The target is a transcriptional regulator protein-like protein from the TACK group.

Target sequence: MLIQPCEVIVKTLIPSVRAAVSRELIEKHGLRQVDVANFLGVTQAAISQYMRGARGGIMDLSSDEEVMEVVRRIAEGIVKGDLDKYEISLLTCEICYRVRRKGLYRSSGVKMKGKYKEAIDLVCREYDEMRERSGILERLK

Starting nanobody, numbered sequentially along the chain: QLQLVESGGGLVQAGGSMRLSCAASRNINPDVMGWHRQAPGKQRELVAKIFYHVPHYADSVKGRFTISRDNTKNTVYLQMNSLKVEDTAVYYCAAKDYDESRTYWGQGTQVTVSS

Every structure described here, and every gain, loss or tie in binding, is computed rather than measured.

## Design 1: V54H

Owing to V54H, the complex is predicted to weaken. Val54, in the binder's CDR2, rests against Leu31 in a target loop. With histidine there, the nanobody cannot be placed reliably, so we have no new contacts to inspect. A larger, more polar ring may simply be a poor partner for that leucine. The starting nanobody remains the parent sequence.

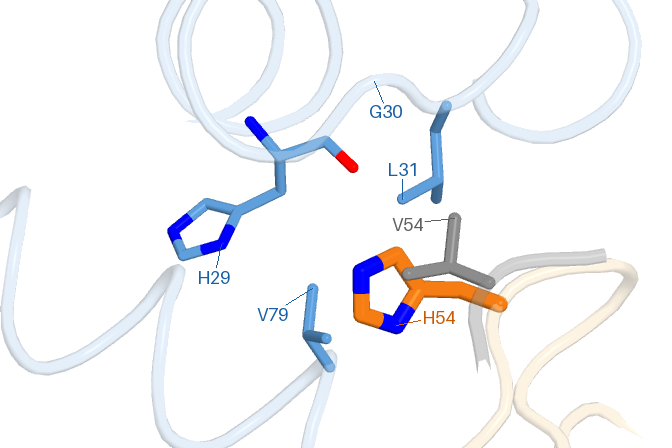
V54H near target His29, Gly30, Leu31 and Val79, with the old side chain in gray, the new one in orange and target residues in blue. The close-ups each come from a single predicted structure, whose polar contacts are dashed; the discussion ignores those that don't recur across predictions.

## Design 2: H53N and D97S

In comparison to the parent sequence, the binder carrying H53N and D97S shows a gain in predicted affinity. In CDR2, His53 lies against target Arg32 and hydrogen-bonds to Asp35, whereas Asn53 bonds to the backbone of target Gly30. Binder Val54 also picks up target Val79, while binder Lys96 loses its bond to the target backbone at Leu83.

Position 97, in CDR3, makes no lasting contact as either residue, although removing a charge could affect the loop. We cannot divide the credit between the replacements, and both go forward.

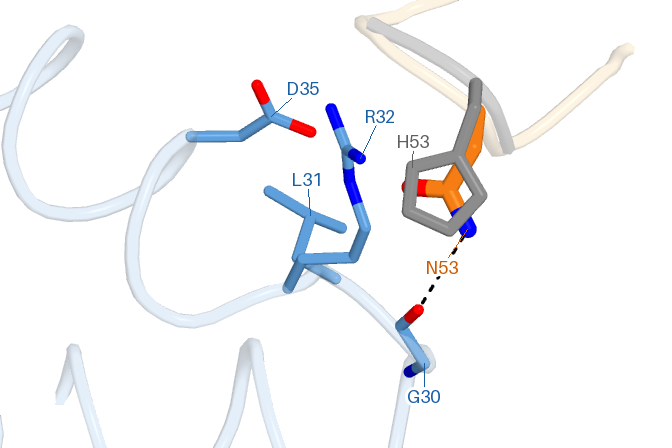
H53N beside target Gly30, Leu31, Arg32 and Asp35.

## Design 3: V32L

The binder with V32L is predicted to outbind the parent sequence. Val32, in CDR1, has no consistent contact with the target, but leucine, one carbon longer, just grazes target Val79, Lys80 and Gly81, where a helix runs into a loop. Binder Lys96 now hydrogen-bonds to the target backbone at both Gly81 and Leu83. With so light a direct contact, some of the benefit may come from seating CDR3 better. Leu32 joins the parent sequence.

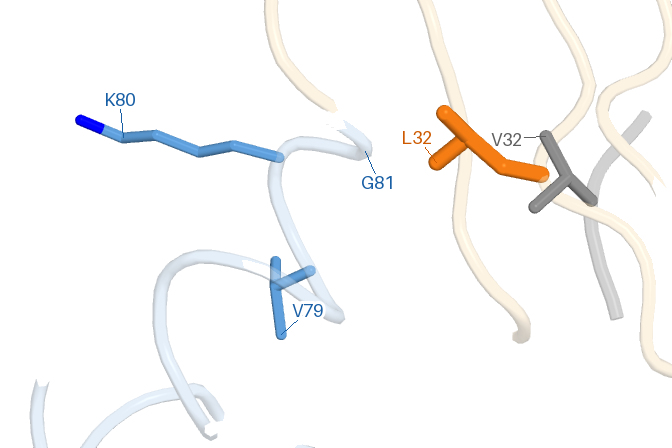
V32L with target Val79, Lys80 and Gly81.

## Design 4: K49Y and V54W

There is reason to expect that K49Y and V54W together make binding much weaker. In CDR2, Tyr49 keeps the lysine's hydrogen bond to the backbone of target Lys80 but no longer packs against that residue. Val54 sits on target Gly30 and Leu31, while Trp54 spreads over His29, Leu31 and Val79. Meanwhile binder Lys96 loses its bonds to target Gly81 and Leu83. My reading is that extra bulk in CDR2 shifts the binder enough to disturb CDR3, though either ring could be responsible. Neither is kept.

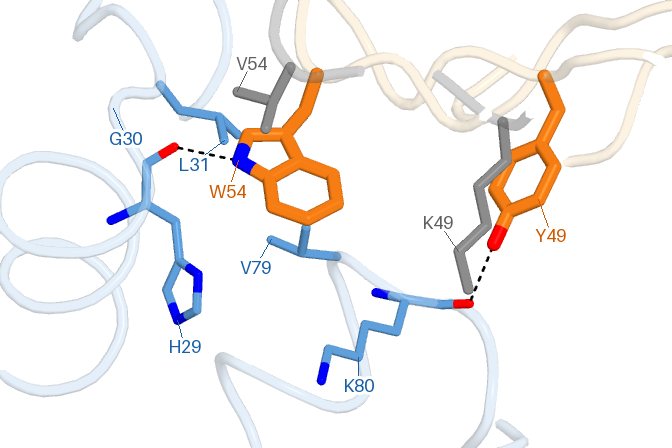
V54W and K49Y among target His29, Gly30, Leu31, Val79 and Lys80.

## Design 5: Y52Q and D99S

The pairing of Y52Q and D99S, compared with the parent sequence, is predicted to reduce affinity sharply. Tyr52 in CDR2 lies on Asp35 and Phe39 of a target helix, and Asp99 in CDR3 bonds through its own backbone to target Lys85. The variant has no dependable bound structure. Serine can offer the same backbone bond, whereas glutamine cannot supply an aromatic face, so I suspect Y52Q, although this design does not isolate it. Both are dropped.

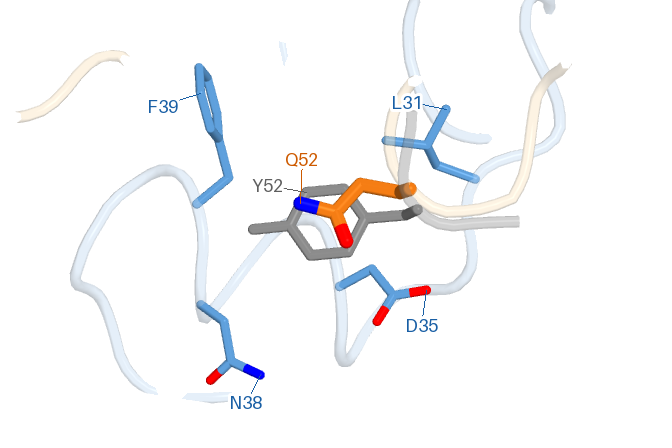
Y52Q next to target Leu31, Asp35, Asn38 and Phe39.

## Design 6: L32I and Y98R

With L32I and Y98R, the modelled complex weakens. Tyr98 in CDR3 does two jobs: it packs against target Phe39, Ile78 and Ile88, and it hydrogen-bonds to the backbone of Gly77 and Ile78. Arg98 instead bonds to target Asn38 and lies along Asn38 and Phe39, leaving the isoleucines behind. Binder Lys96 also loses its bonds to the target backbone. Ile32 only brushes the target, much as leucine does, so putting a charge at the largely hydrophobic site of Tyr98 seems the likelier cause. The parent sequence stays.

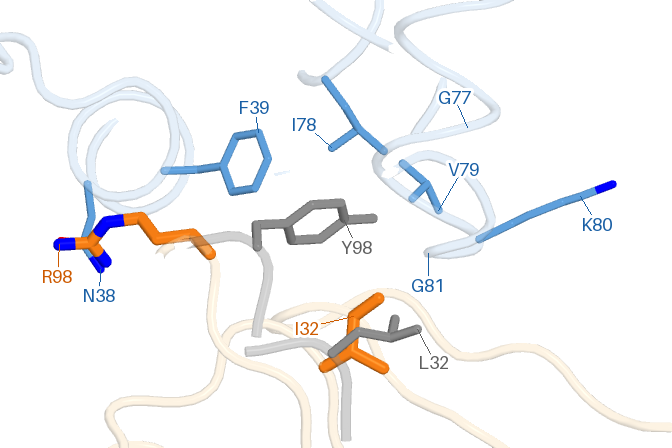
Y98R and L32I with target Asn38, Phe39 and the stretch from Gly77 to Gly81.

## Design 7: N29V and F51Y

Relative to the parent sequence, the binder carrying N29V and F51Y shows a large loss of computed affinity. Asn29 in CDR1 has no regular partner on the target, but Phe51 in CDR2 nestles among target Leu31, Phe39, Ile78 and Val79. Burying a tyrosine hydroxyl among those nonpolar side chains would plausibly be costly. That remains an inference, since the variant's placement is uncertain and two residues change at once. Neither replacement is retained.

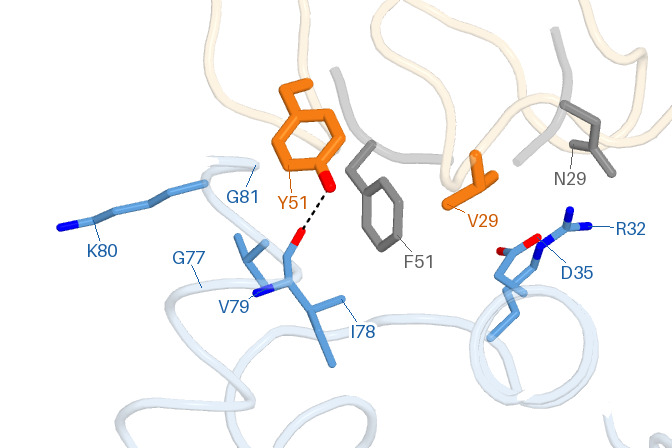
F51Y and N29V with target Arg32, Asp35 and Gly77 through Gly81.

## Design 8: F51R

The binder with F51R is predicted to underperform the parent sequence by a wide margin. Arg51 finds a hydrogen bond to the backbone of target Ile78 but gives up all of the phenylalanine's hydrophobic packing. Its neighbours rearrange: binder Tyr52 trades target Phe39 for Leu31, binder Val54 leaves that leucine, and binder Lys96 lets go of target Leu83. New contacts from binder Asn29 and His56, to target Asp35 and Lys80 respectively, evidently do not compensate. This single replacement argues that the pocket needs a nonpolar occupant, and Phe51 stays.

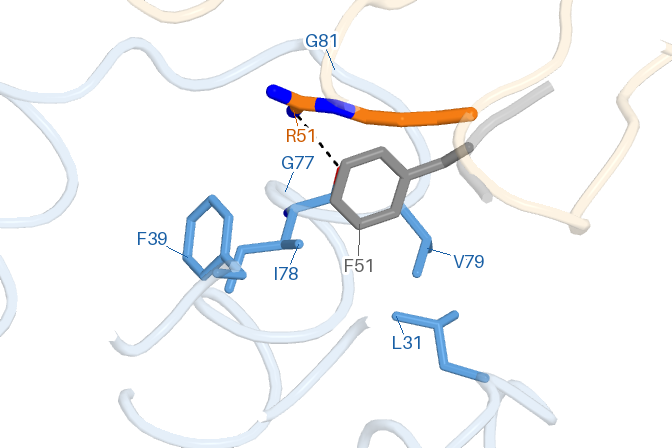
F51R among target Leu31, Phe39, Gly77, Ile78, Val79 and Gly81.

## Design 9: V54I and Y98N

We can expect V54I with Y98N to make binding far weaker. No trustworthy arrangement of the complex emerges, so we must reason from the parent sequence. Isoleucine adds just one carbon where binder Val54 meets target Gly30 and Leu31. Asparagine at 98 is more drastic, being probably too short and polar to cover target Phe39, Ile78 and Ile88 or reach the backbone as tyrosine does. I lean toward that explanation without excluding a cost at 54. Both are set aside.

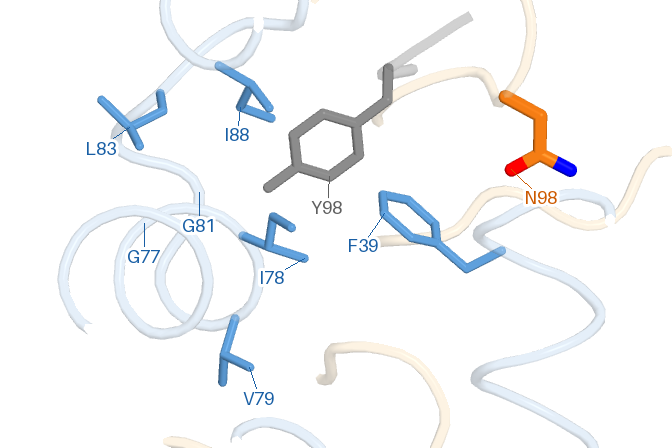
Y98N, laid onto the earlier design's pose, with target Phe39, Gly77, Ile78, Leu83 and Ile88.

## Design 10: P30S and N53H

P30S with N53H, compared with the parent sequence, is predicted to enhance affinity. In CDR1, Pro30 makes no persistent contact, while Ser30 lightly touches target Asn38 and Phe39. The returning His53 keeps the asparagine's bond to the backbone of target Gly30 and adds packing against Leu31 and Arg32. Binder Tyr52 also gains contact with target Asn38.

The histidine's broader surface could help, as could freeing CDR1 from a proline, and we cannot separate the two. Both go forward. The result also cautions against crediting Asn53 for the gain in design 2.

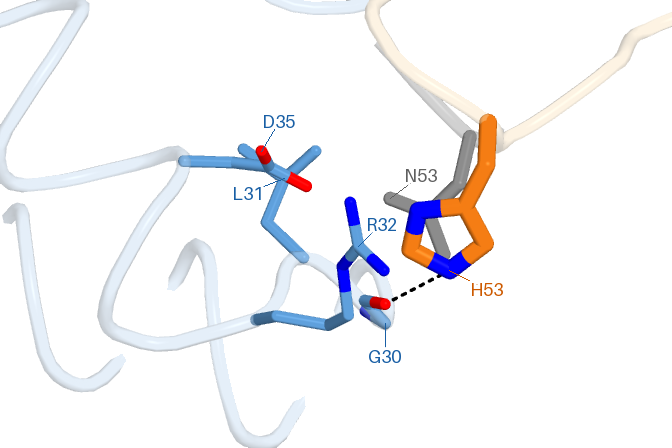
N53H beside target Gly30, Leu31, Arg32 and Asp35.

## Design 11: L32V and Y52A

Owing to L32V and Y52A, the complex is expected to weaken greatly. By now binder Tyr52 packs along target Asp35, Asn38 and Phe39, with hydrogen bonds to Asn38 and the Phe39 backbone. Alanine retains only the Asp35 contact. Binder Val32 still skims the target from Ile78 to Gly81. Stripping the tyrosine off the helix looks like the main cost, but L32V also undoes a replacement that is favorable by itself in design 3. The parent sequence is unchanged.

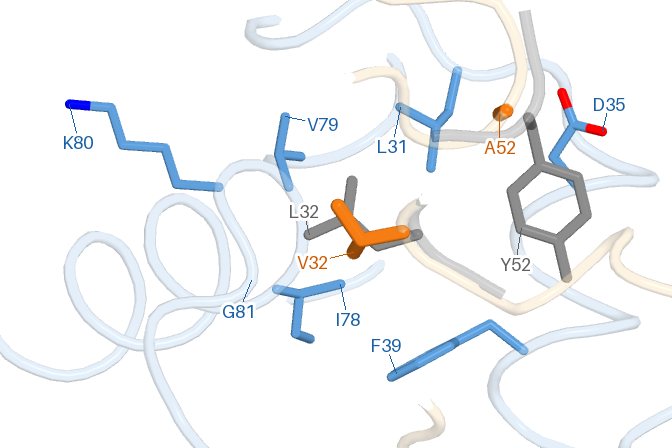
Y52A and L32V with target Leu31, Asp35, Phe39 and Ile78 through Gly81.

## Design 12: D99S

In comparison to the parent sequence, the binder carrying D99S shows essentially no change in predicted affinity. The hydrogen bond to target Lys85 comes from the main chain of binder residue 99, and serine preserves it. The carboxylate therefore seems to contribute little, which strengthens the case that Y52Q drives the loss in design 5. The parent sequence keeps Asp99.

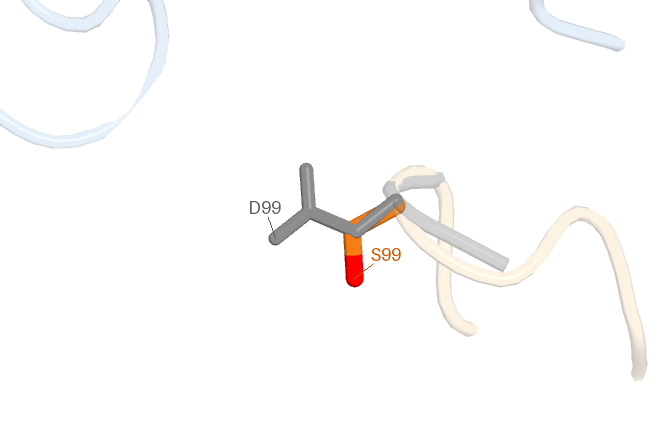
D99S, with no target residue close enough to be drawn.

## Design 13: K49Y and Y98W

The binder with K49Y and Y98W falls short of the parent sequence in predicted binding. Trp98 still covers target Phe39, Ile78 and Ile88 and extends to Gly81 and Leu83, but lacks the tyrosine's bonds to the Gly77 and Ile78 backbone. Tyr49 leans on target Lys80 without the lysine's hydrogen bond. Binder Leu32 gains packing on that same target residue, while binder Lys96 loses its bonds to target Gly81 and Leu83. Added packing apparently cannot make up for the lost hydrogen bonds, and neither replacement is kept.

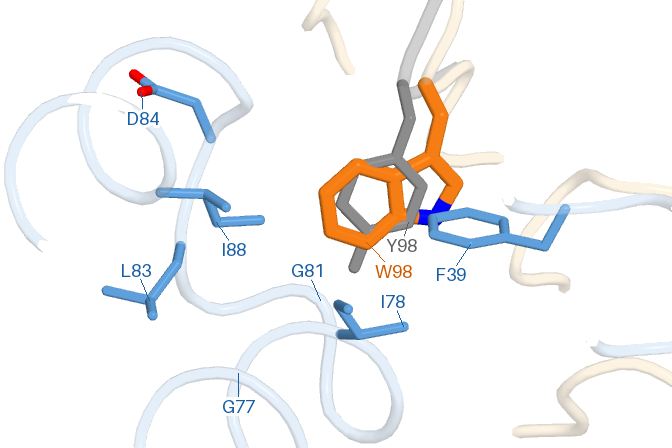
Y98W among target Phe39, Gly77, Ile78, Gly81, Leu83, Asp84 and Ile88.

## Design 14: N29R and F51Y

There is reason to expect that N29R and F51Y make binding much weaker. The calculation gives no convincing placement, so we cannot see how Tyr51 meets the hydrophobic pocket that binder Phe51 occupies. Still, valine in design 7 and arginine here are very different substitutes for binder Asn29, which has no stable contact, and the outcome is alike. That points toward the shared F51Y without isolating it. Both are discarded.

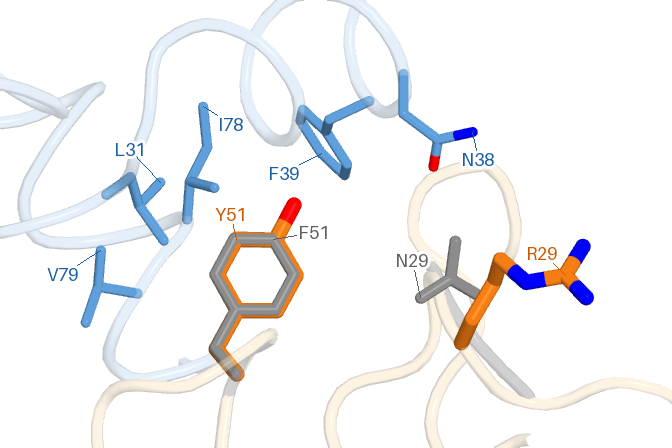
F51Y and N29R, laid onto the earlier design's pose, with target Leu31, Asn38, Phe39, Ile78 and Val79.

## Design 15: Y52A and D99E

Y52A with D99E is predicted to reduce affinity relative to the parent sequence. Ala52 touches target Leu31 and Asp35 but loses the tyrosine's hold on Asn38 and Phe39, while Glu99 maintains the main-chain bond to target Lys85. Binder His53 gains a hydrogen bond to target Arg32 and releases Gly30 and Leu31. The missing ring is again the likely cost, though the contacts do not clearly explain why this loss is milder than in design 11. Neither replacement goes forward.

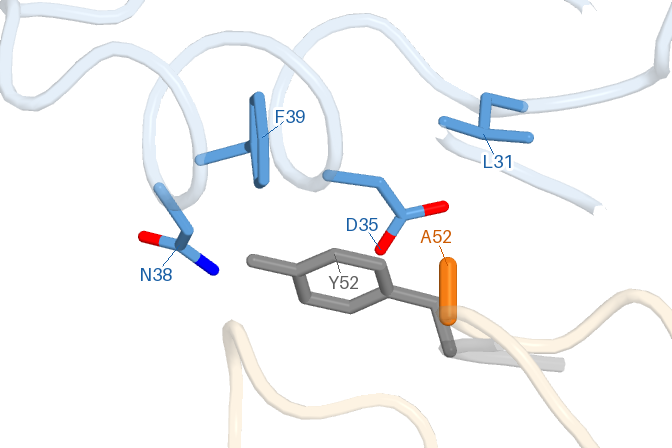
Y52A facing target Leu31, Asp35, Asn38 and Phe39.

## Design 16: S30N and Y52A

With S30N and Y52A, the modelled complex weakens markedly. Binder Asn30 engages the target more than serine does, bonding to the backbone of Asn38 and packing against Phe39. Ala52, however, is left with only target Asp35. Reaching the same helix from CDR1 does not appear to substitute for the tyrosine, and whether S30N would help alone is unresolved. The parent sequence stands.

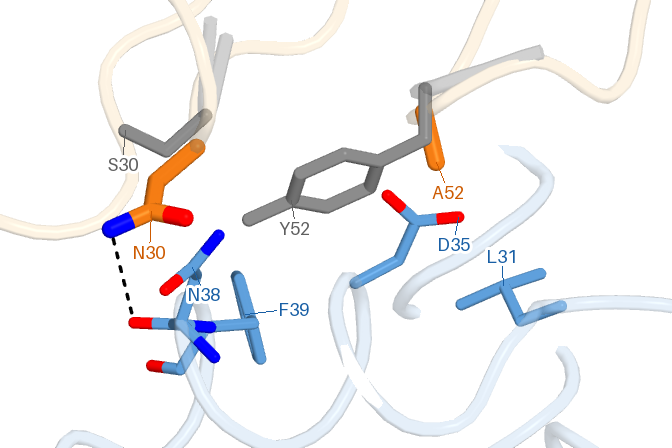
Y52A and S30N with target Leu31, Asp35, Asn38 and Phe39.

## Design 17: F51W

Against the parent sequence, the binder carrying F51W shows a large loss of predicted affinity. Trp51 retains the phenylalanine's partners, target Leu31, Phe39, Ile78 and Val79, and even reaches Leu25. The contact that disappears is the bond from binder Tyr98 to the backbone of target Gly77. The larger ring may crowd the pocket and nudge that tyrosine, but the contacts alone hardly account for so large a drop. Phe51 is retained.

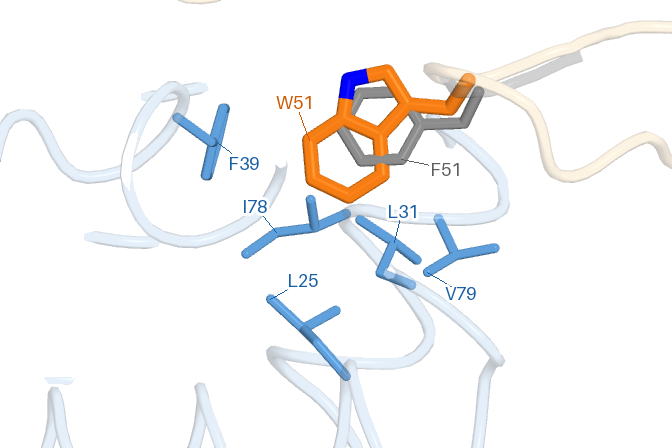
F51W among target Leu25, Leu31, Phe39, Ile78 and Val79.

## What the predictions favor

The best of the series is design 10, which is predicted to bind far better than the starting nanobody, with moderate confidence in its modelled interface. It differs from the start by P30S, V32L and D97S, position 53 having returned to histidine.

Its sequence: QLQLVESGGGLVQAGGSMRLSCAASRNINSDLMGWHRQAPGKQRELVAKIFYHVPHYADSVKGRFTISRDNTKNTVYLQMNSLKVEDTAVYYCAAKSYDESRTYWGQGTQVTVSS

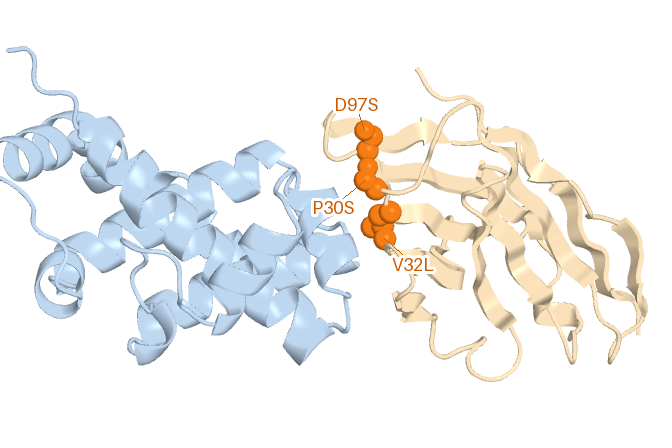
The whole final complex, with the target in pale blue, the binder in pale orange and the side chains that differ from the start as orange spheres.

The predictions favor a binder built around three aromatic residues. Phe51 suits the hydrophobic pocket formed by target Leu31, Phe39, Ile78 and Val79. Tyr52 lies along the target helix at Asp35, Asn38 and Phe39, and Tyr98 combines packing on target Phe39, Ile78 and Ile88 with bonds to the Gly77 and Ile78 backbone. Both tyrosine sites seem to want a ring that can also make well-placed hydrogen bonds.

Around that core, binder Lys49 and Lys96 supply long, flexible donors to the target backbone at Lys80, Gly81 and Leu83, while binder His53 and a compact Val54 cover the target loop from Gly30 to Arg32. The computed gains come at the margins, from the binder's Leu32 on its own and from Ser30 and Ser97 as members of pairs. Binder position 99 works through its backbone and accepts serine about as well as aspartate.

The things to avoid, on these predictions, are charge, extra bulk and probably a hydroxyl at binder position 51, histidine at 54, and loss of the ring at 52. Designs that replace Tyr98, put tyrosine at 49 or otherwise enlarge Val54 also fare worse, though that evidence comes from paired replacements. Extra contacts are not favored when they cost the aromatic core its fit or its hydrogen bonds.